The target was a flavin reductase-like domain-containing protein from Burkholderiaceae.

Target sequence: MLETVSEADFKSAMKNLAAGVTLITSVADAQRGGMTATAVCSLSAAPAQLVICVNRQNSTHQMIVASRRFCVNVLSAQQSEVAQRFANHLVRAERFESGRWSTLKTGAPVLMDALVAFDCELGEAIESGTHSIFVGRVVDVHAVEQSAPLLYYRSGYAGISAHN

Starting minibinder sequence: MENVEKFLDGLSYEEALKFGFNFAETTMKKVKAGLLSKEELKELRKENYRMQKWFGEKYGIPNINGDDNQYQRLMSEFEDLFDALKEALKQ

Backbone model:
């Protein structure tokens, strides 16, 4: 089996993969939690599924495993402050003290002015190295009109320009 | 420490991690041993929060994919310590 590249080389190369910024949120034992993340992708449309990758050391990981629910909140370009708040790992209750938070079907926290929110039940979970891969069965969605996404590129926030 | 952010600003990332882990380990042992006054618990909880915020503001965005395991572990330990200090203050 060939050796993988170094951690440093991998991180440097991955900076070139632009991604949308999300908050992955969950709830367990009446405690809300969440994290800023970019490791999200579509899995299939039929059934409606997505994939997230979560570091097993992040407290949100244990919440997802325990509750079997999470929401993927895709952020708009105007939401870099909330992205920073969740990336800073502030005390869980303080992360939720601002913003319009509600729920859809699962009870996972939903940021109501996110560009789009995917409300998920946890399906399959696979541990791999430092992370778990979680399959999310998308049971509800909530979207707002006419927002540009918040992007992450080369370790910083970025936006889009429309191609005409 | 009176200005922990200024102290941390002078450290490399690796040095800051080492400092953070040492603080978290040492303080948790003191909390479990029941050797801290109410004033000491309050001050340590403030210091824990300030370090957590400093790390998050400086290194949170570069690490939002969770690919720095030491960052993730340290932040988890700060969260646990903050809760332990809160619980100790109730008692």

Every structure and outcome below came from computation, and none rests on a binding measurement.

## Round 1: position 67

Changing binder aspartate 67 to glutamate was predicted to be strongly deleterious. Asp67 lay in a loop against target Lys11, and with glutamate the binder could no longer be placed reliably. The charge was unchanged, so the longer reach of the carboxylate may have been responsible. The starting design remained the template, the best design so far and the base for further substitutions.

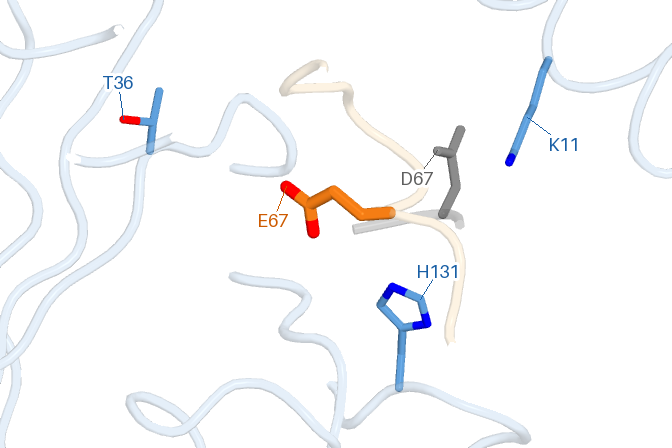
Binder aspartate 67 (gray) to glutamate (orange), with target Lys11, Thr36 and His131 in blue. Only one of the repeated predictions is pictured each time, with dashes for its possible hydrogen bonds; a bond that most other predictions lack is treated as absent in the text.

## Round 2: positions 63, 64 and 67

Three binder loop substitutions, asparagine 63 to methionine, isoleucine 64 to leucine and aspartate 67 to glutamate, came out far behind in the prediction. Asn63 had only grazed target Tyr152, while Ile64 had rested on target Thr36 and Tyr152. No dependable complex emerged, but Glu67 had already had that effect alone, so the other substitutions could not be judged. None was kept.

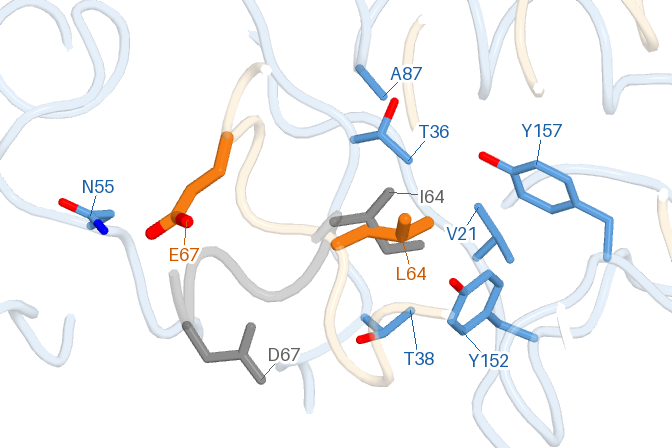
Isoleucine 64 to leucine and aspartate 67 to glutamate, with target residues including Thr36, Thr38 and Tyr152.

## Round 3: positions 67 and 73

Aspartate 67 to tyrosine in the binder loop, with arginine 73 to lysine in helix 4, was predicted to improve binding. Tyr67 kept the contact with target Lys11 and added Phe10, a plausible partner for an aromatic ring. Lys73 settled against target Gln57, which the arginine had hardly reached. Elsewhere, binder Ser76 gained a hydrogen bond to the Gln57 backbone, and binder Asn65 lost its backbone bond to target His131. Both substitutions entered the template, their separate contributions unknown.

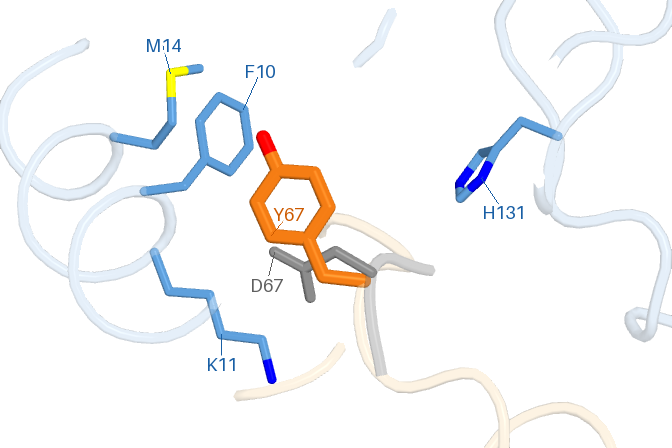
Aspartate 67 to tyrosine, with target Phe10, Lys11, Met14 and His131.

## Round 4: position 61

Isoleucine 61 to glutamine, in the binder loop, was predicted to be beneficial. Both residues lay against target Tyr157 and hydrogen-bonded through their backbone to target Tyr152. Glutamine gave up packing on target Gln84 but bonded to the backbone of target Ser155, suggesting that a polar tip suited this spot. Gln61 was carried forward.

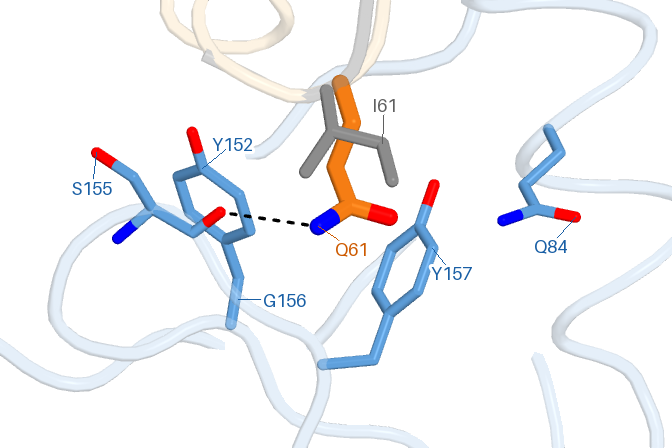
Isoleucine 61 to glutamine, with target Gln84, Tyr152, Ser155 and Tyr157.

## Round 5: position 73

Changing binder lysine 73 to proline was predicted to impair binding severely. Lysine had leaned on target Gln57, whereas the variant had no convincing placement. Proline lacks a backbone amide hydrogen and probably distorted helix 4, which carried much of the interface. The template kept Lys73.

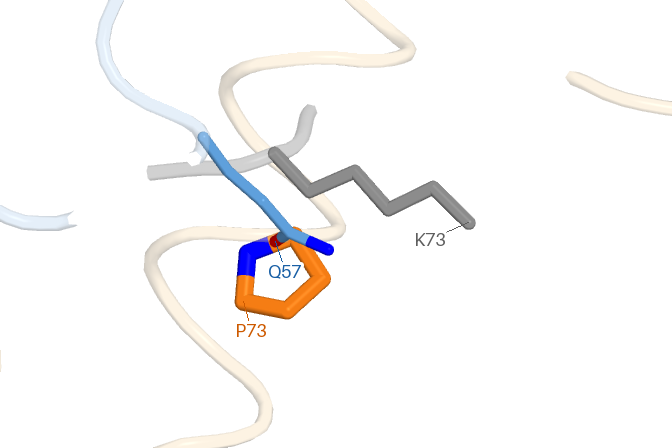
Lysine 73 to proline, with target Gln57.

## Round 6: position 69

Asparagine 69 to serine, in binder helix 4, came out far behind in the prediction. Serine preserved the hydrogen bond to target Asn55, but the shorter side chain lost contact with target Thr130. Binder Gln52 also lost its bond to target His89, and binder Gln61 its bonds to target Tyr152 and Ser155, so the cost may have reflected a wider shift. The template was unchanged.

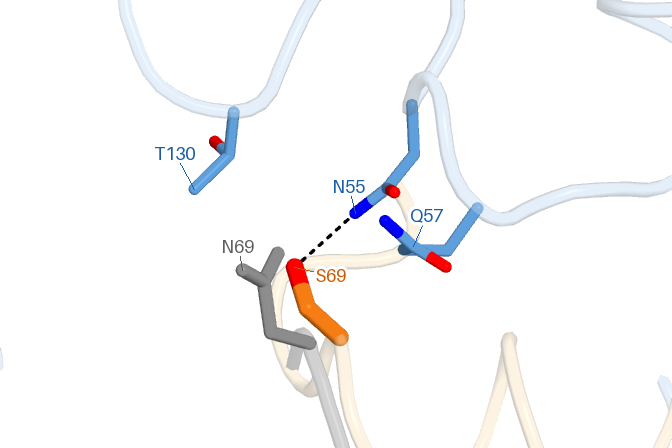
Asparagine 69 to serine, with target Asn55, Gln57 and Thr130.

## Round 7: positions 73 and 79

Together, lysine 73 to phenylalanine and glutamate 79 to leucine in binder helix 4 were predicted to weaken binding greatly. The variant gave no trustworthy complex. In the template, Lys73 touched target Gln57, while Glu79 hydrogen-bonded to target Ser59 and formed salt bridges with target Arg92 and Arg95. Leucine could supply none of those polar interactions, a likely cause, although phenylalanine may have contributed. Both were dropped.

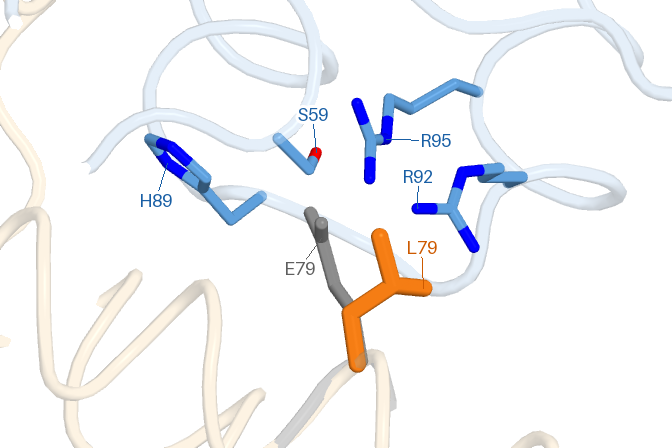
Glutamate 79 to leucine, laid onto the template's pose, with target Ser59, His89, Arg92 and Arg95.

## Round 8: positions 47 and 61

Glutamate 47 to leucine in binder helix 3, with glutamine 61 to isoleucine in the loop, was predicted to be deleterious. Position 47 made no lasting target contact in either form. Ile61 returned to target Gln84 and lost the bond to the target Ser155 backbone. This agreed with round 4, though an effect of Leu47 could not be excluded. The template stood.

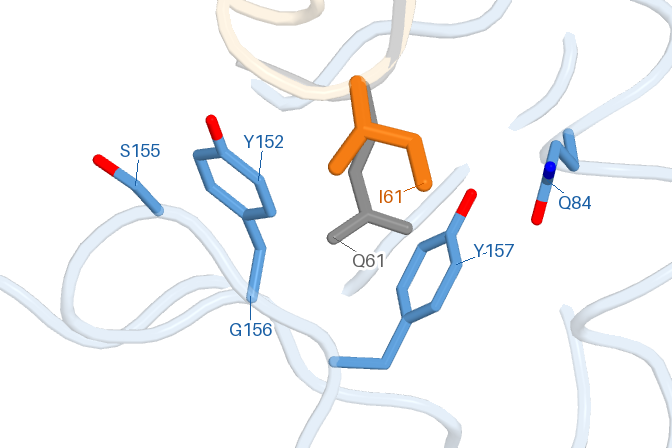
Glutamine 61 to isoleucine, with target Gln84, Tyr152, Ser155 and Tyr157.

## Round 9: positions 61, 66 and 75

A binder combining glutamine 61 to isoleucine, glycine 66 to asparagine and methionine 75 to leucine came out behind in the prediction. Ile61 again lacked the bond to target Ser155. In the loop, Asn66 added packing on target Met35 and a bond to the target Thr36 backbone, while Leu75 in helix 4 met target His89 as methionine had. Binder Gln52, Asn69 and Tyr71 lost hydrogen bonds to the target. The new contacts apparently did not offset the losses, and nothing was retained.

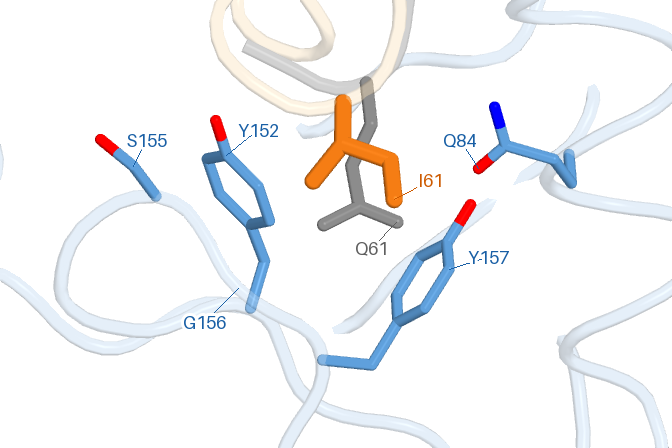
Glutamine 61 to isoleucine, shown among target Gln84, Tyr152, Ser155 and Tyr157.

## Round 10: positions 69, 72 and 82

In binder helix 4, asparagine 69 to serine, glutamine 72 to glutamate and phenylalanine 82 to tyrosine were jointly predicted to strengthen binding. Glu72 kept glutamine's contacts with target Asn55, Gln57 and Asn58, and added packing on Asn58 and a hydrogen bond to target His89. A carboxylate is a good acceptor for such amide and imidazole donors. Ser69 still bonded to Asn55, and Tyr82 covered target Val91 as phenylalanine had.

All three joined the template. Since Ser69 alone had been strongly deleterious in the prediction, its companions apparently offset or altered its effect. The contacts pointed to Glu72, but it was not tested alone.

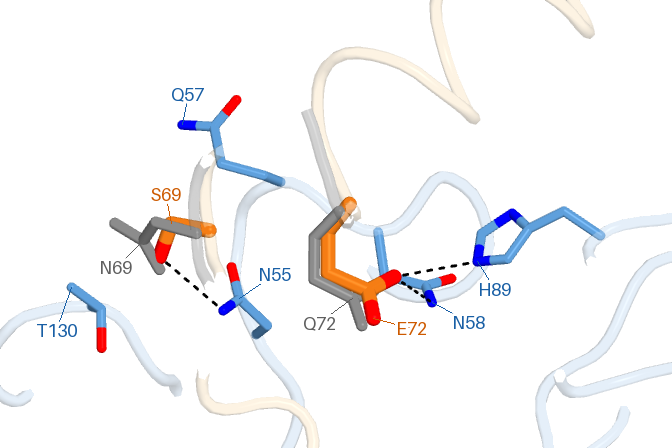
Glutamine 72 to glutamate and asparagine 69 to serine, with target Asn55, Gln57, Asn58, His89 and Thr130.

## Round 11: positions 65, 66 and 80

The binder substitutions asparagine 65 to serine, glycine 66 to alanine and aspartate 80 to phenylalanine were predicted to be highly deleterious. In the loop, Ser65 lost the hydrogen bond to target Thr38, although Ala66 kept the backbone bonds to target Asn55 and His131. In helix 4, Phe80 replaced a salt bridge to target Arg92 with glancing contacts. Binder Gln61 also lost its hold on the target. These polar losses plausibly explained the result, and the template stayed as it was.

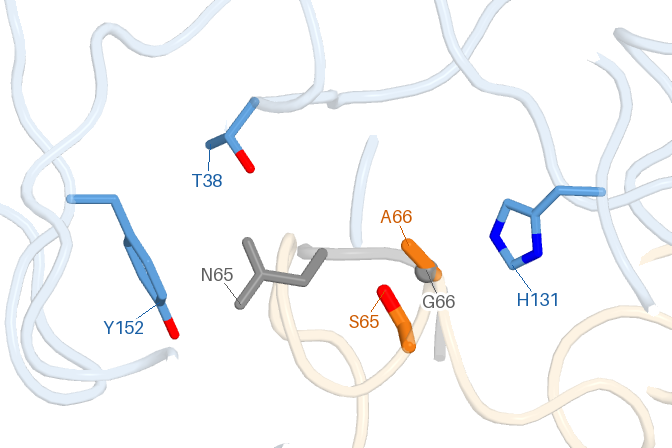
Glycine 66 to alanine and asparagine 65 to serine, with target Thr38, His131 and Tyr152.

## Round 12: positions 35, 52 and 69

Changing binder leucine 35 to glutamate, glutamine 52 to leucine and serine 69 to asparagine was predicted to impair binding. Loop position 35 had no stable target contact before or after. Leu52, in helix 3, touched target His89 but could not bond to its backbone as glutamine had. Asn69 regained target Thr130, while binder Ser76 and Asp83 lost bonds to target Ser59 and Gln31, respectively. Trading hydrogen bonds for packing may have been costly, and the set was discarded.

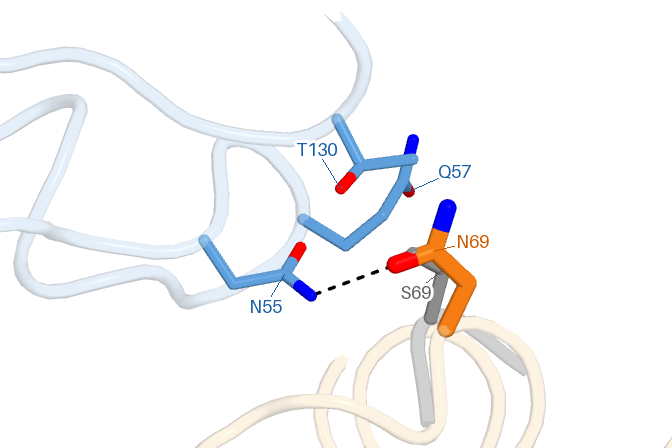
Serine 69 to asparagine, with target Asn55, Gln57 and Thr130.

## Round 13: positions 62, 72 and 82

With proline 62 to phenylalanine, glutamate 72 to glutamine and tyrosine 82 to arginine, the binder came out far behind in the prediction. Loop residue 62 exchanged a backbone bond to target Tyr152 for packing on target Ser155. Gln72 retained only its contact with target Asn55. Arg82 left target Val91 and brought a positive charge near target Arg92, where repulsion was likely. Any of these could have contributed, and none was adopted.

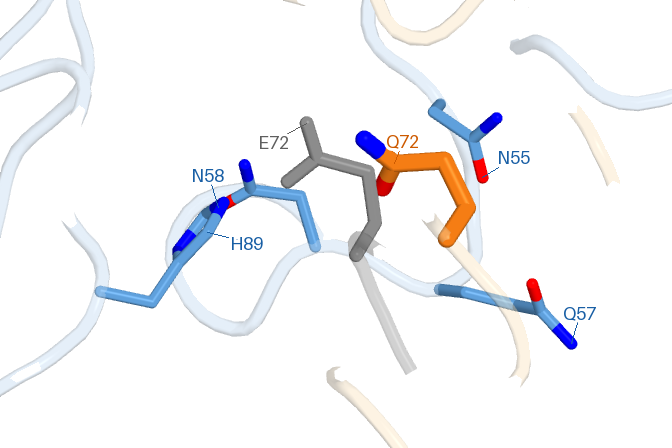
Glutamate 72 to glutamine, with target Asn55, Gln57, Asn58 and His89.

## Round 14: positions 72 and 79

Glutamate 72 to leucine and glutamate 79 to lysine, both in binder helix 4, were predicted to weaken binding sharply. Leu72 still touched target Asn55 and Gln57 but lost the hydrogen bonds to target Asn58 and His89. Lys79 lay against target Leu90, without the former bonds to target Ser59 and His89 or salt bridges to Arg92 and Arg95. As in round 7, removing acid from this basic patch appeared costly. The template kept both glutamates.

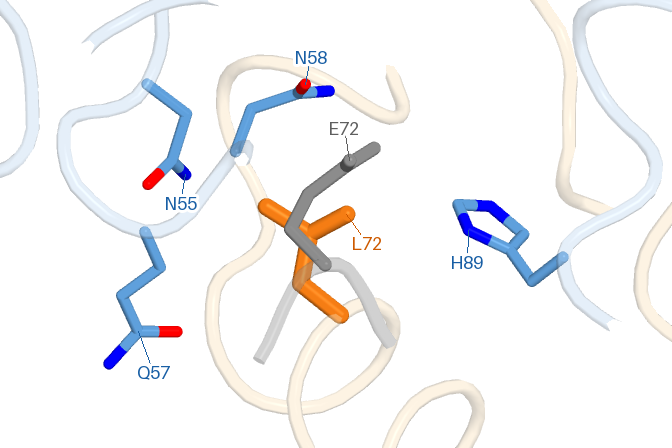
Glutamate 72 to leucine, with target Asn55, Gln57, Asn58 and His89.

## Round 15: position 76

Serine 76 to glutamine, in binder helix 4, was predicted to be deleterious. Serine had hydrogen-bonded to the target backbone at Gln57 and Ser59, whereas glutamine bonded to and rested on Ser59 alone. Binder Pro62, Gly66 and Tyr71 also lost hydrogen bonds, suggesting that the longer side chain nudged the binder out of position. Ser76 stayed.

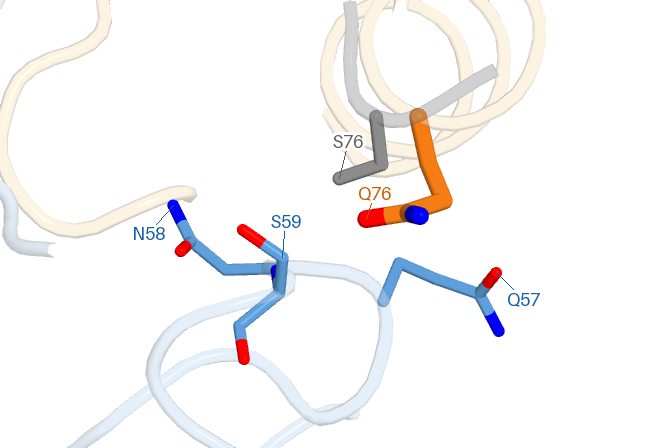
Serine 76 to glutamine, with target Gln57, Asn58 and Ser59.

## Round 16: position 66

Glycine 66 to histidine, in the binder loop, was predicted to be about neutral. The backbone bonds to target Asn55 and His131 persisted, and the ring reached target Cys53. That gain may have been balanced by losses, including the bonds from binder Gln61 to target Ser155 and binder Pro62 to target Tyr152. The template kept glycine.

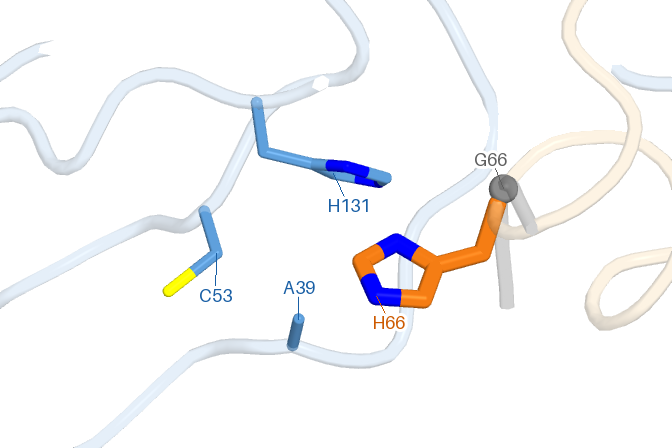
Glycine 66 to histidine, with target Ala39, Cys53 and His131.

## The resulting design

The round 10 template was the best overall and came out far ahead of the start in the prediction, with a confidently modelled interface. It carried Gln61, Tyr67, Ser69, Glu72, Lys73 and Tyr82 in place of the starting residues.

Final sequence: MENVEKFLDGLSYEEALKFGFNFAETTMKKVKAGLLSKEELKELRKENYRMQKWFGEKYGQPNINGYDSQYEKLMSEFEDLYDALKEALKQ

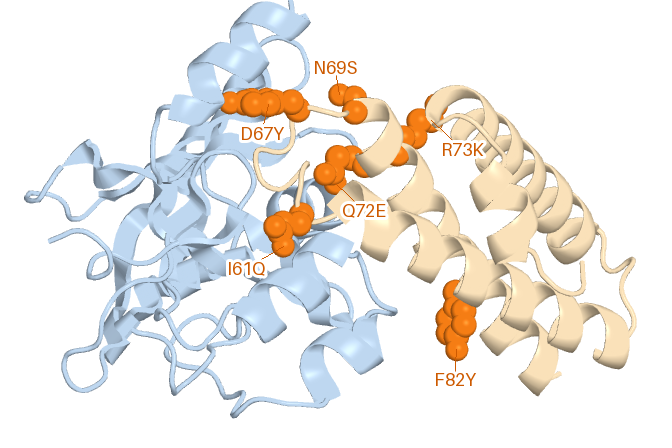
The whole final complex, with the target pale blue, the binder pale orange and side chains that differ from the start as orange spheres.

Along binder helix 4, the predictions favored acids: Glu72 facing target Asn58 and His89, Glu79 facing target Arg92 and Arg95, and Asp80 and Asp83 also pairing with Arg92. They favored a small hydroxyl at 76, where the helix met the target backbone. Packing came from binder Lys73 on target Gln57, binder Tyr71 and Met75 on target His89, and an aromatic residue at 82 on target Val91. Serine at 69 was favored only alongside Glu72 and Tyr82.

In the binder loop, the favored arrangement had glutamine at 61 reaching the target Ser155 backbone, hydrophobic Ile64 against target Thr36 and Tyr152, and the Asn65 amide bonding to target Thr38. Aromatic Tyr67, tested only with Lys73, covered target Phe10 and Lys11. Position 66 bonded through its backbone and tolerated histidine. From helix 3, binder Tyr49 and Gln52 supplied hydrogen bonds to target Glu94 and His89, respectively.

The single substitutions argued against glutamate at binder position 67, proline at 73 and glutamine at 76. Less directly, the combined ones argued against removing the helix 4 acids, placing positive charge near target Arg92, or exchanging hydrogen-bonding side chains for hydrophobic ones.